# Designing a minibinder for a Flavobacterium DNA repair protein

The target is a DNA repair protein from Flavobacterium.

Target sequence: MDLIISHIEIMNNLSNLGEFTIGYKYCSNIKDRPQLHSTKDAFQVLKMIYDTDRLGIQEQFVVVFLNNSNIVIGCCNLFTGSLNSTTVDLRLIIASALKLMATGIIISHNHPSGRMKASESDILLTRRLKQALALIDIILIDHIIISPFDEYLSLKEDGIF

Starting binder: GFAERKAAVLRVNRPKLRAKRARQMELSRQLREAEERDGGDLARQRELRRMIDRVIVDHANVAYDTFPQLEAIREEEAADRARNN

The predicted pose of the binder on its target:
Amino acid sequence: MDLIISHIEIMNNLSNLGEFTIGYKYCSNIKDRPQLHSTKDAFQVLKMIYDTDRLGIQEQFVVVFLNNSNIVIGCCNLFTGSLNSTTVDLRLIIASALKLMATGIIISHNHPSGRMKASESDILLTRRLKQALALIDIILIDHIIISPFDEYLSLKEDGIF
Amino acid sequence: GFAERKAAVLRVNRPKLRAKRARQMELSRQLREAEERDGGDLARQRELRRMIDRVIVDHANVAYDTFPQLEAIREEEAADRARNN
């Protein structure tokens, strides 16, 4: 999957977030947006967004925005640091999704330890975000946990939500 | 009961949310038409983008005001079920 990732800036009047950036970048020689057909396709896109040198040392939280054809229309490495339902900025995710006119979202974070099991905090975050997005007719497609060792866990496939 | 309380919140807020989406789509259509006219009115394009941003902010505000109300009801419902098991 040779991917184009678009850079999109958040408008100031939505919130003053300071340390978060939504990124979307086109490849100069290819103007394709990847279409996702599987969890494995999603994993390949996620690897292009993460700072892969830090997967074993720092938690990162990534969002991928999709249209109704499962084409990636935006992506963002939202923050680094401990993940829980209070650190994820729902307002930023909602505003970004509305700006992009997304119909689906994939979220992801990494476990630096390599443990491939969702915590209670991960589950709570996933369910909370699913419910918030449903208000604006956006589907939370998956929450994907990744390891430093080229492994992933799909919370959707595990039946967690 | 809990279902009626959630429905009441949605009855008030879902039409507001849908109206904001519809407004955004209409403004976006107007912007695309303005952009397709080469040498078009750049002031009009800037105004449309500003209007779209305002609608997005308003849409997000309605959603962000609505979700905690539903969350509170769901938390009460979960606690009630735990006590009755």

Every structure and outcome here comes from computational prediction, and none from a laboratory measurement.

## Around the target's L98, K99 and L135

Q: The binder's D53 forms a salt bridge with target K99, and its H59 rests against target L98 and I136. What do D53W and H59E do?

A: The design ranks far worse than the start. W53 meets target I22, A95 and K99, E59 keeps the histidine's neighbours, and the binder shifts. Losing a charge pair and placing an acid beside hydrophobic residues may both be costly.

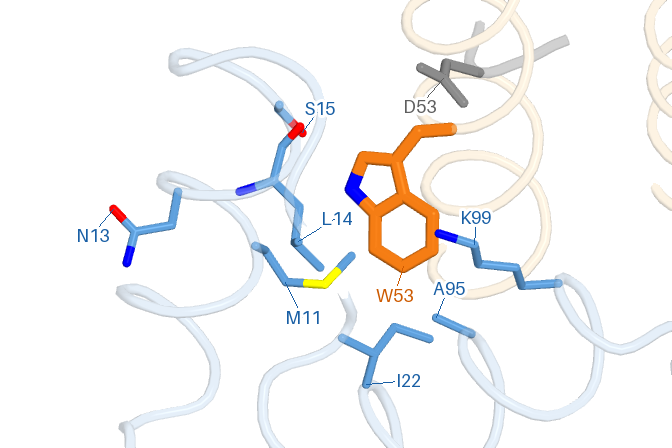
D53W near target I22, A95 and K99, with the old side chain gray, the new one orange and target residues blue. Only one of the repeated predictions is pictured each time, with dashes for its possible hydrogen bonds; only those that persist from model to model count as bonds in the text.

Q: Binder L10 grazes target L135, Q24 hydrogen-bonds to the target's L98 backbone, and F67 nestles among target L90, R128, Q131, A132 and L135. How do L10N, Q24W and F67W fare?

A: Predicted affinity decreases. W24 lies against target L98 and M101, but W67 and binder L70 both lose L135. Tryptophan may be too bulky at 67.

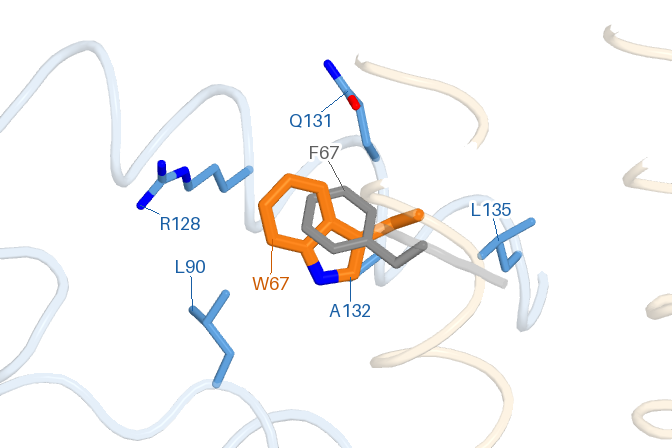
F67W among target L90, R128, Q131, A132 and L135.

Q: Binder H59 touches target L98 and I136, A60 brushes target I94 and L98, and T66 meets target L135. What about H59Y, A60G and T66Y?

A: They are predicted to impair binding severely. No reliable bound structure emerges, so crowding by the tyrosines or a helix loosened by glycine are only possibilities.

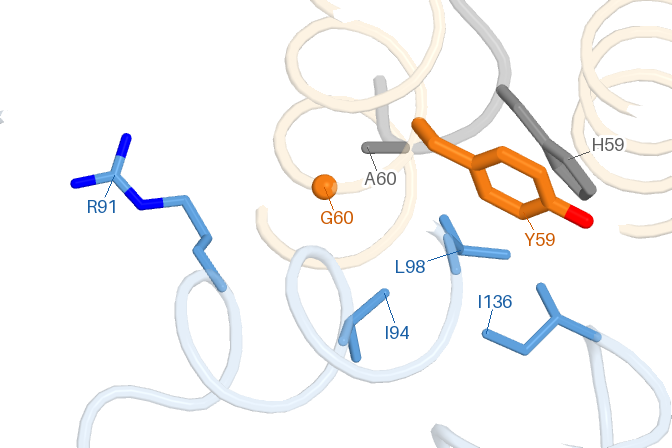
H59Y and A60G near target R91, I94, L98 and I136.

Q: Binder I56 leans on target K99, F67 sits between target L90 and L135, and R74 hydrogen-bonds to target Q131. What follows from I56W, F67Q and R74Q?

A: Predicted affinity decreases sharply, and the binder's placement becomes uncertain. Swapping a well-surrounded aromatic ring for polar glutamine plausibly contributes.

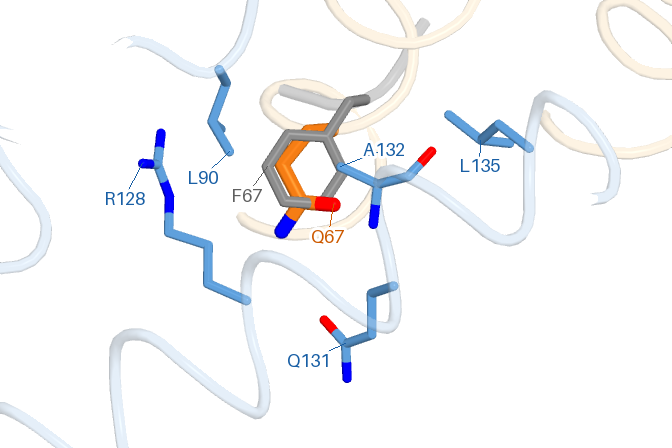
F67Q overlaid on the earlier pose, with target L90, R128 and L135.

## Target R91 and the hydrophobic surface beside it

Q: Binder R14 skims target A134 and D137, A60 lies near target I94 and L98, and N61 hydrogen-bonds to target R91. How do R14N, A60W and N61Q compare?

A: This design ranks far worse and has no dependable pose. Position 60 may lack room for tryptophan. The starting binder remains the working design.

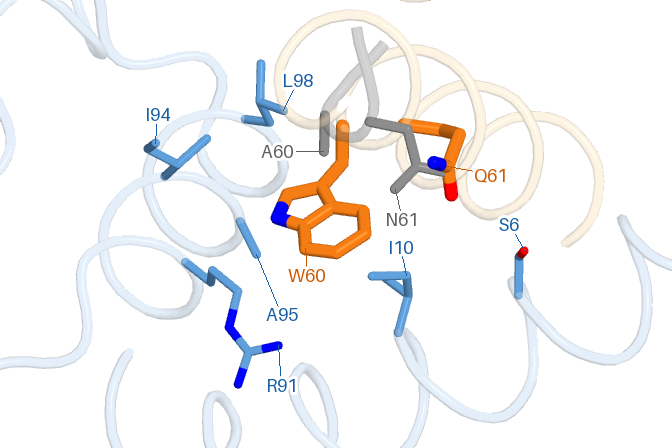
A60W and N61Q near target R91, I94, A95 and L98.

Q: Binder Q24 bonds to the target's L98 backbone, I56 touches target K99, and N61 bonds to target R91. What happens with Q24H, I56V and N61D?

A: They are predicted to improve binding, and all three enter the working design. H24 rests on target M101, V56 meets target L98 and K99, and D61 forms a salt bridge with R91. Aspartate adds a complementary charge with little change in shape, a likely benefit, though no edit is tested alone.

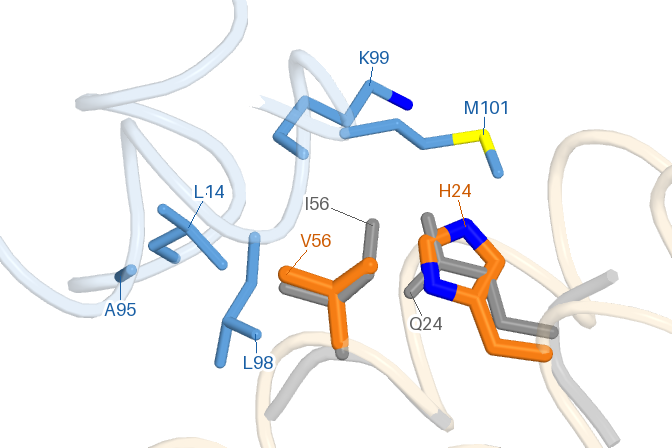
I56V and Q24H near target L98, K99 and M101.

Q: Binder Y64 lies against target R91, while R74 bonds to target Q131. What comes of Y64D and R74S?

A: Predicted affinity decreases steeply, leaving the new contacts uncertain. An acid near R91 is apparently no guarantee of a gain, and position 64 may need its ring's broad surface.

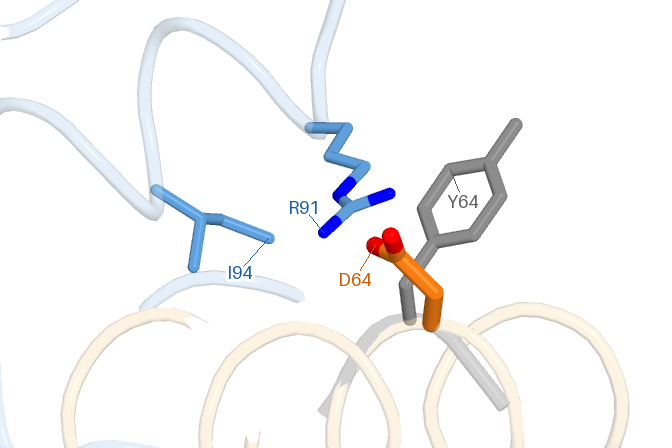
Y64D overlaid on the earlier pose, with target R91 and I94.

Q: Binder T66 touches target L135, and binder D80 has no consistent partner. What do T66F and D80W change?

A: The design ranks better, and both edits are carried forward. F66 stays on L135, while W80 finds no steady contact. Binder V56, A60 and Y64 gain target A95, I94 and L90 respectively, although binder L17 loosens from L135. Phenylalanine probably offers that leucine a better hydrophobic partner, but an indirect effect of W80 remains possible.

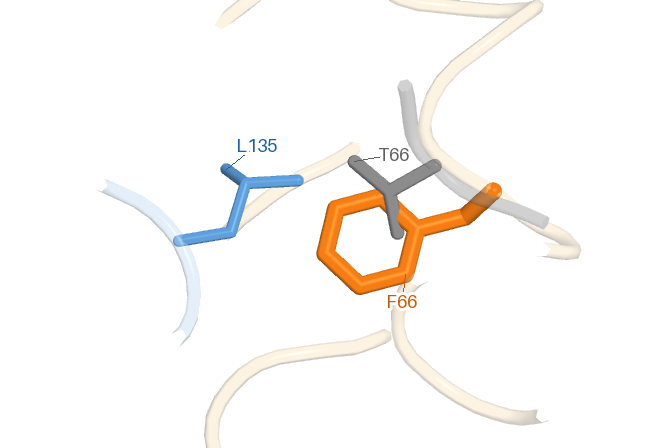
T66F beside target L135.

Q: Binder L17 now grazes target L135 and I136, D61 pairs with target R91, and Y64 covers target L90 and R91. How do L17I, D61P and Y64N fare?

A: They rank far worse than the working design, with no trustworthy placement. Proline removes the charge and may distort the second helix, while asparagine offers little hydrophobic surface.

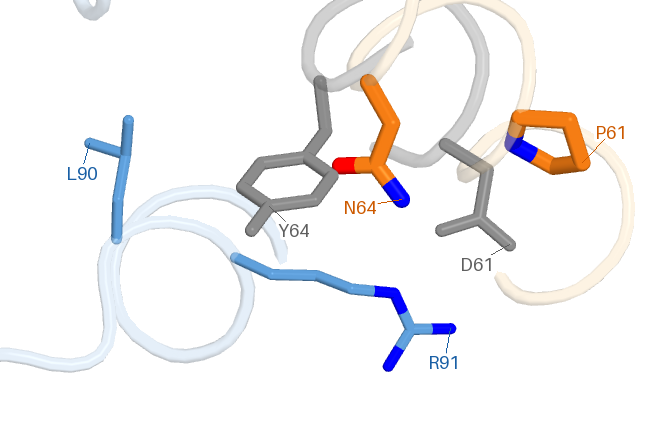
Y64N and D61P overlaid on the earlier pose, with target L90 and R91.

## Target M101 and the charged contacts

Q: Binder H24 touches target M101, D61 pairs with target R91, and R74 bonds to target Q131. What if H24Q and D61N restore the original residues alongside R74E?

A: Predicted affinity decreases greatly. Q24 and N61 recover their hydrogen bonds, but E74 hardly reaches Q131. Binder R21 also loses a salt bridge to target D137, and binder M25 leaves M101. Neutral hydrogen bonds may be poor substitutes for these contacts and the R91 charge pair.

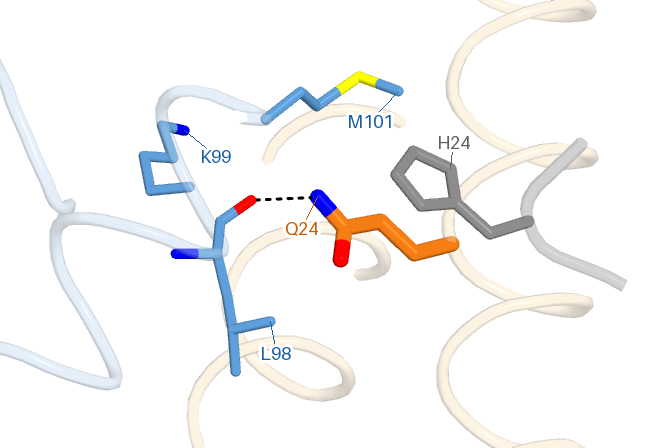
H24Q near target L98, K99 and M101.

Q: Binder R21 and E71 form salt bridges with target D137 and R128 respectively, and A63 brushes target L135 and I136. What about R21V, A63G and E71P?

A: These edits are predicted to impair binding heavily, and the complex cannot be modelled reliably. Both charges disappear, and glycine and proline probably destabilize the second helix.

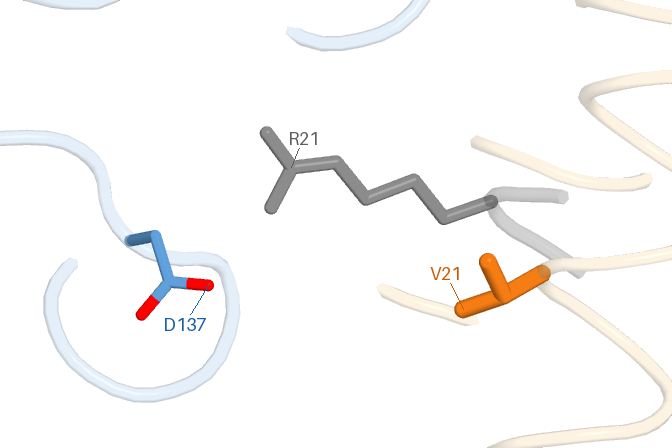
R21V overlaid on the earlier pose, with target D137.

Q: Binder A60 sits against target I94 and A95, and Y64 against target L90 and R91. How does a design with A60R and Y64K rank?

A: It ranks far worse, without a clear binding position. Long, positive side chains likely suit this hydrophobic patch poorly and may repel R91.

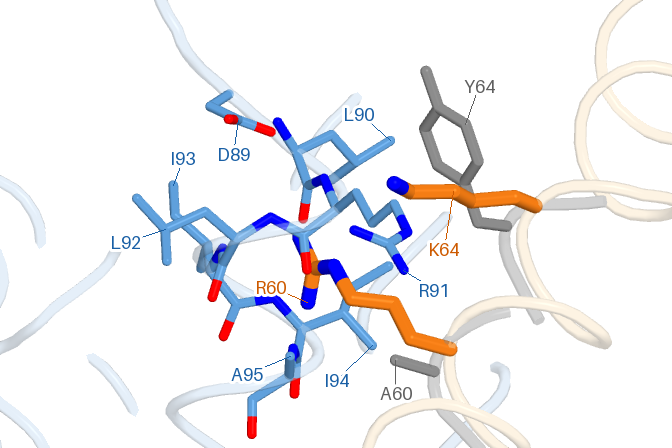
A60R and Y64K overlaid on the earlier pose, with target L90, R91, I94 and A95.

Q: Binder H24, D61 and F66 engage target M101, R91 and L135 respectively. What follows from reverting them with H24Q, D61N and F66T?

A: There is a large decrease in predicted affinity. The original hydrogen bonds return and T66 still touches L135, but binder R21, M25 and A60 lose target D137, M101 and I94 respectively. R74 is unchanged this time, which supports the combined value of H24, D61 and F66.

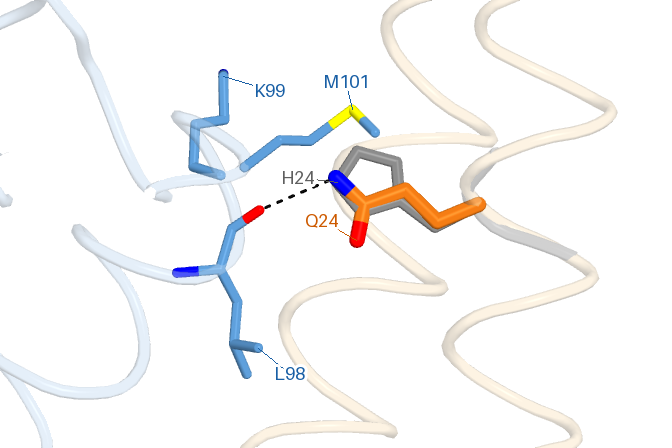
H24Q near target L98, K99 and M101, with the old binder overlaid on the new pose.

Q: Binder M25 rests on target M101, and D53 pairs with target K99. What do M25Y and D53W do?

A: The design ranks far worse, and its pose is doubtful. Both designs containing D53W fare badly, hinting that the K99 salt bridge matters, though each carries another edit.

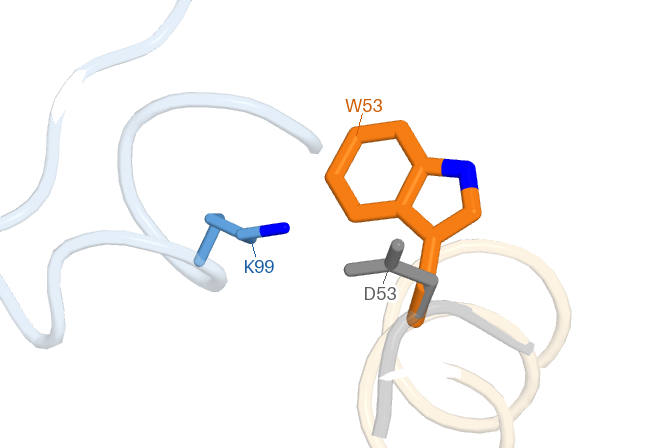
D53W overlaid on the earlier pose, with target K99.

## From target L98 to Q131 and the periphery

Q: Binder R18 has no steady partner, V57 skims target R91, and H59 lies on target L98. What happens with R18A, V57S and H59M?

A: They are predicted to impair binding greatly. With no reliable structure, the contacts cannot explain why, although methionine may fit L98 less well than histidine's flat ring.

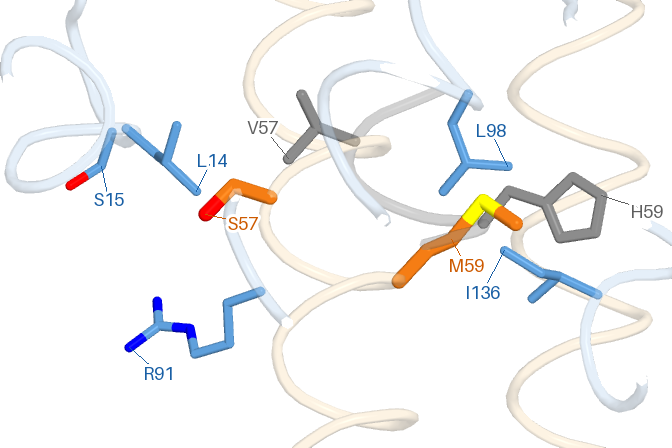
H59M and V57S near target L14, R91, L98 and I136.

Q: Binder G39, in a loop, and P68, in the second helix, lack steady target contacts, while R74 bonds to target Q131. How do G39P, P68L and R74Q fare?

A: Predicted affinity increases, and all three join the working design. P39 has no steady partner, L68 only grazes target R128, and Q74 only brushes Q131. Binder L17 and Y64 gain target I136 and I94 respectively, while F67 loses target L135. A stiffer loop and a more regular helix might explain the gain, and the Q131 hydrogen bond appears dispensable here.

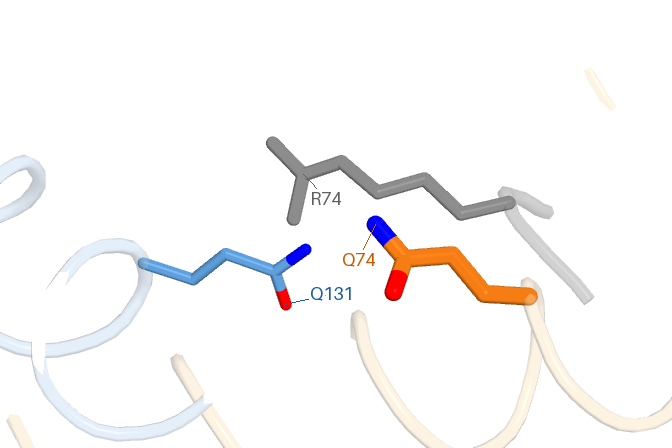
R74Q beside target Q131.

Q: Binder L17 touches target I136, V56 meets target A95 and K99, and E71 pairs with target R128. What comes of L17F, V56I and E71D?

A: The result ranks far worse. Each position keeps its partners and F17 adds target L135, but the binder shifts and its Y64 loses target I94. The contacts explain little, though altered side-chain sizes may disturb the overall fit.

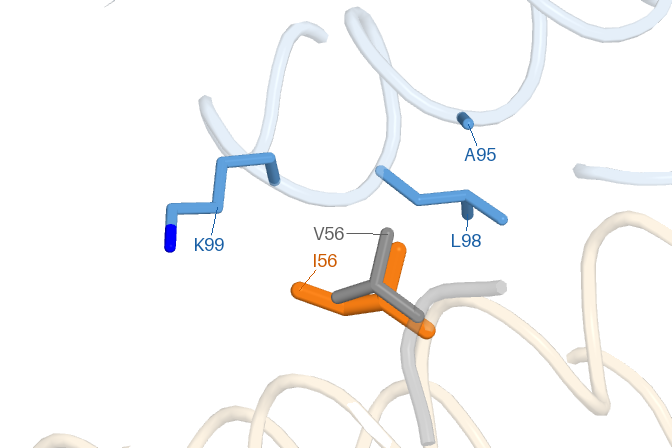
V56I near target A95, L98 and K99.

Q: K20 and A34, in the binder's first helix, make no lasting target contact. What about K20F and A34V?

A: Predicted affinity is about unchanged, so the working design stays. Binder L17 and M25 lose their hold on target I136 and M101, but neither new residue engages the target, which may explain the similar rank.

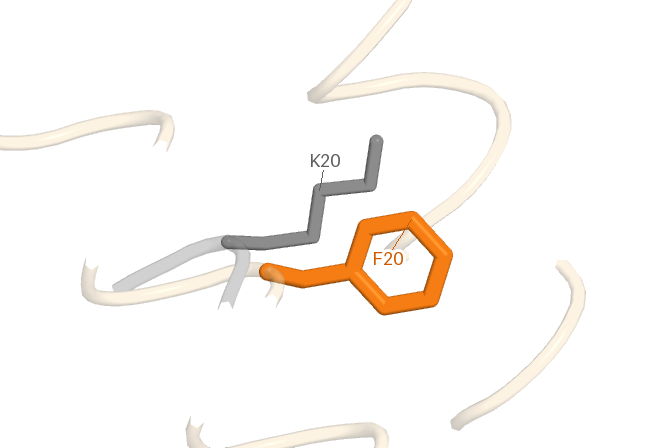
K20F, with no target residue close enough to draw.

## What this target wants from a binder

The best design carries Q24H, G39P, I56V, N61D, T66F, P68L, R74Q and D80W. It ranks far better than the start, and its interface is predicted with confidence.

Final binder: GFAERKAAVLRVNRPKLRAKRARHMELSRQLREAEERDPGDLARQRELRRMIDRVVVDHADVAYDFFLQLEAIQEEEAAWRARNN

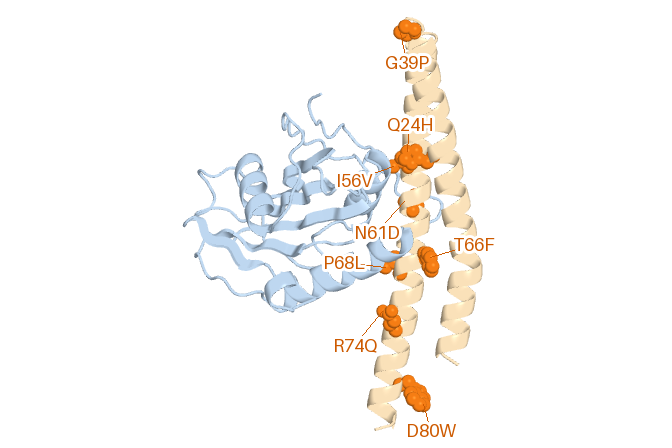
The final complex, with the target pale blue, the binder pale orange and side chains that differ from the start as orange spheres.

The predictions favor an interface carried mainly by the binder's second helix, although grouped edits make each position's preference an inference. Acids at binder 53, 61 and 71 pair with target K99, R91 and R128. Compact V56 and A60 fit around target A95. Rings cover the hydrophobic surface: H59 on target L98, Y64 on target L90 and I94, F66 alongside binder L70 on target L135, and F67 against target R128, Q131 and A132. From the first helix, H24 and M25 meet target M101, and L17 meets target I136.

The predictions argue against removing those acids, putting large residues at 60, replacing the rings at 64 or 67 with polar or charged chains, and introducing glycine or proline into the second helix.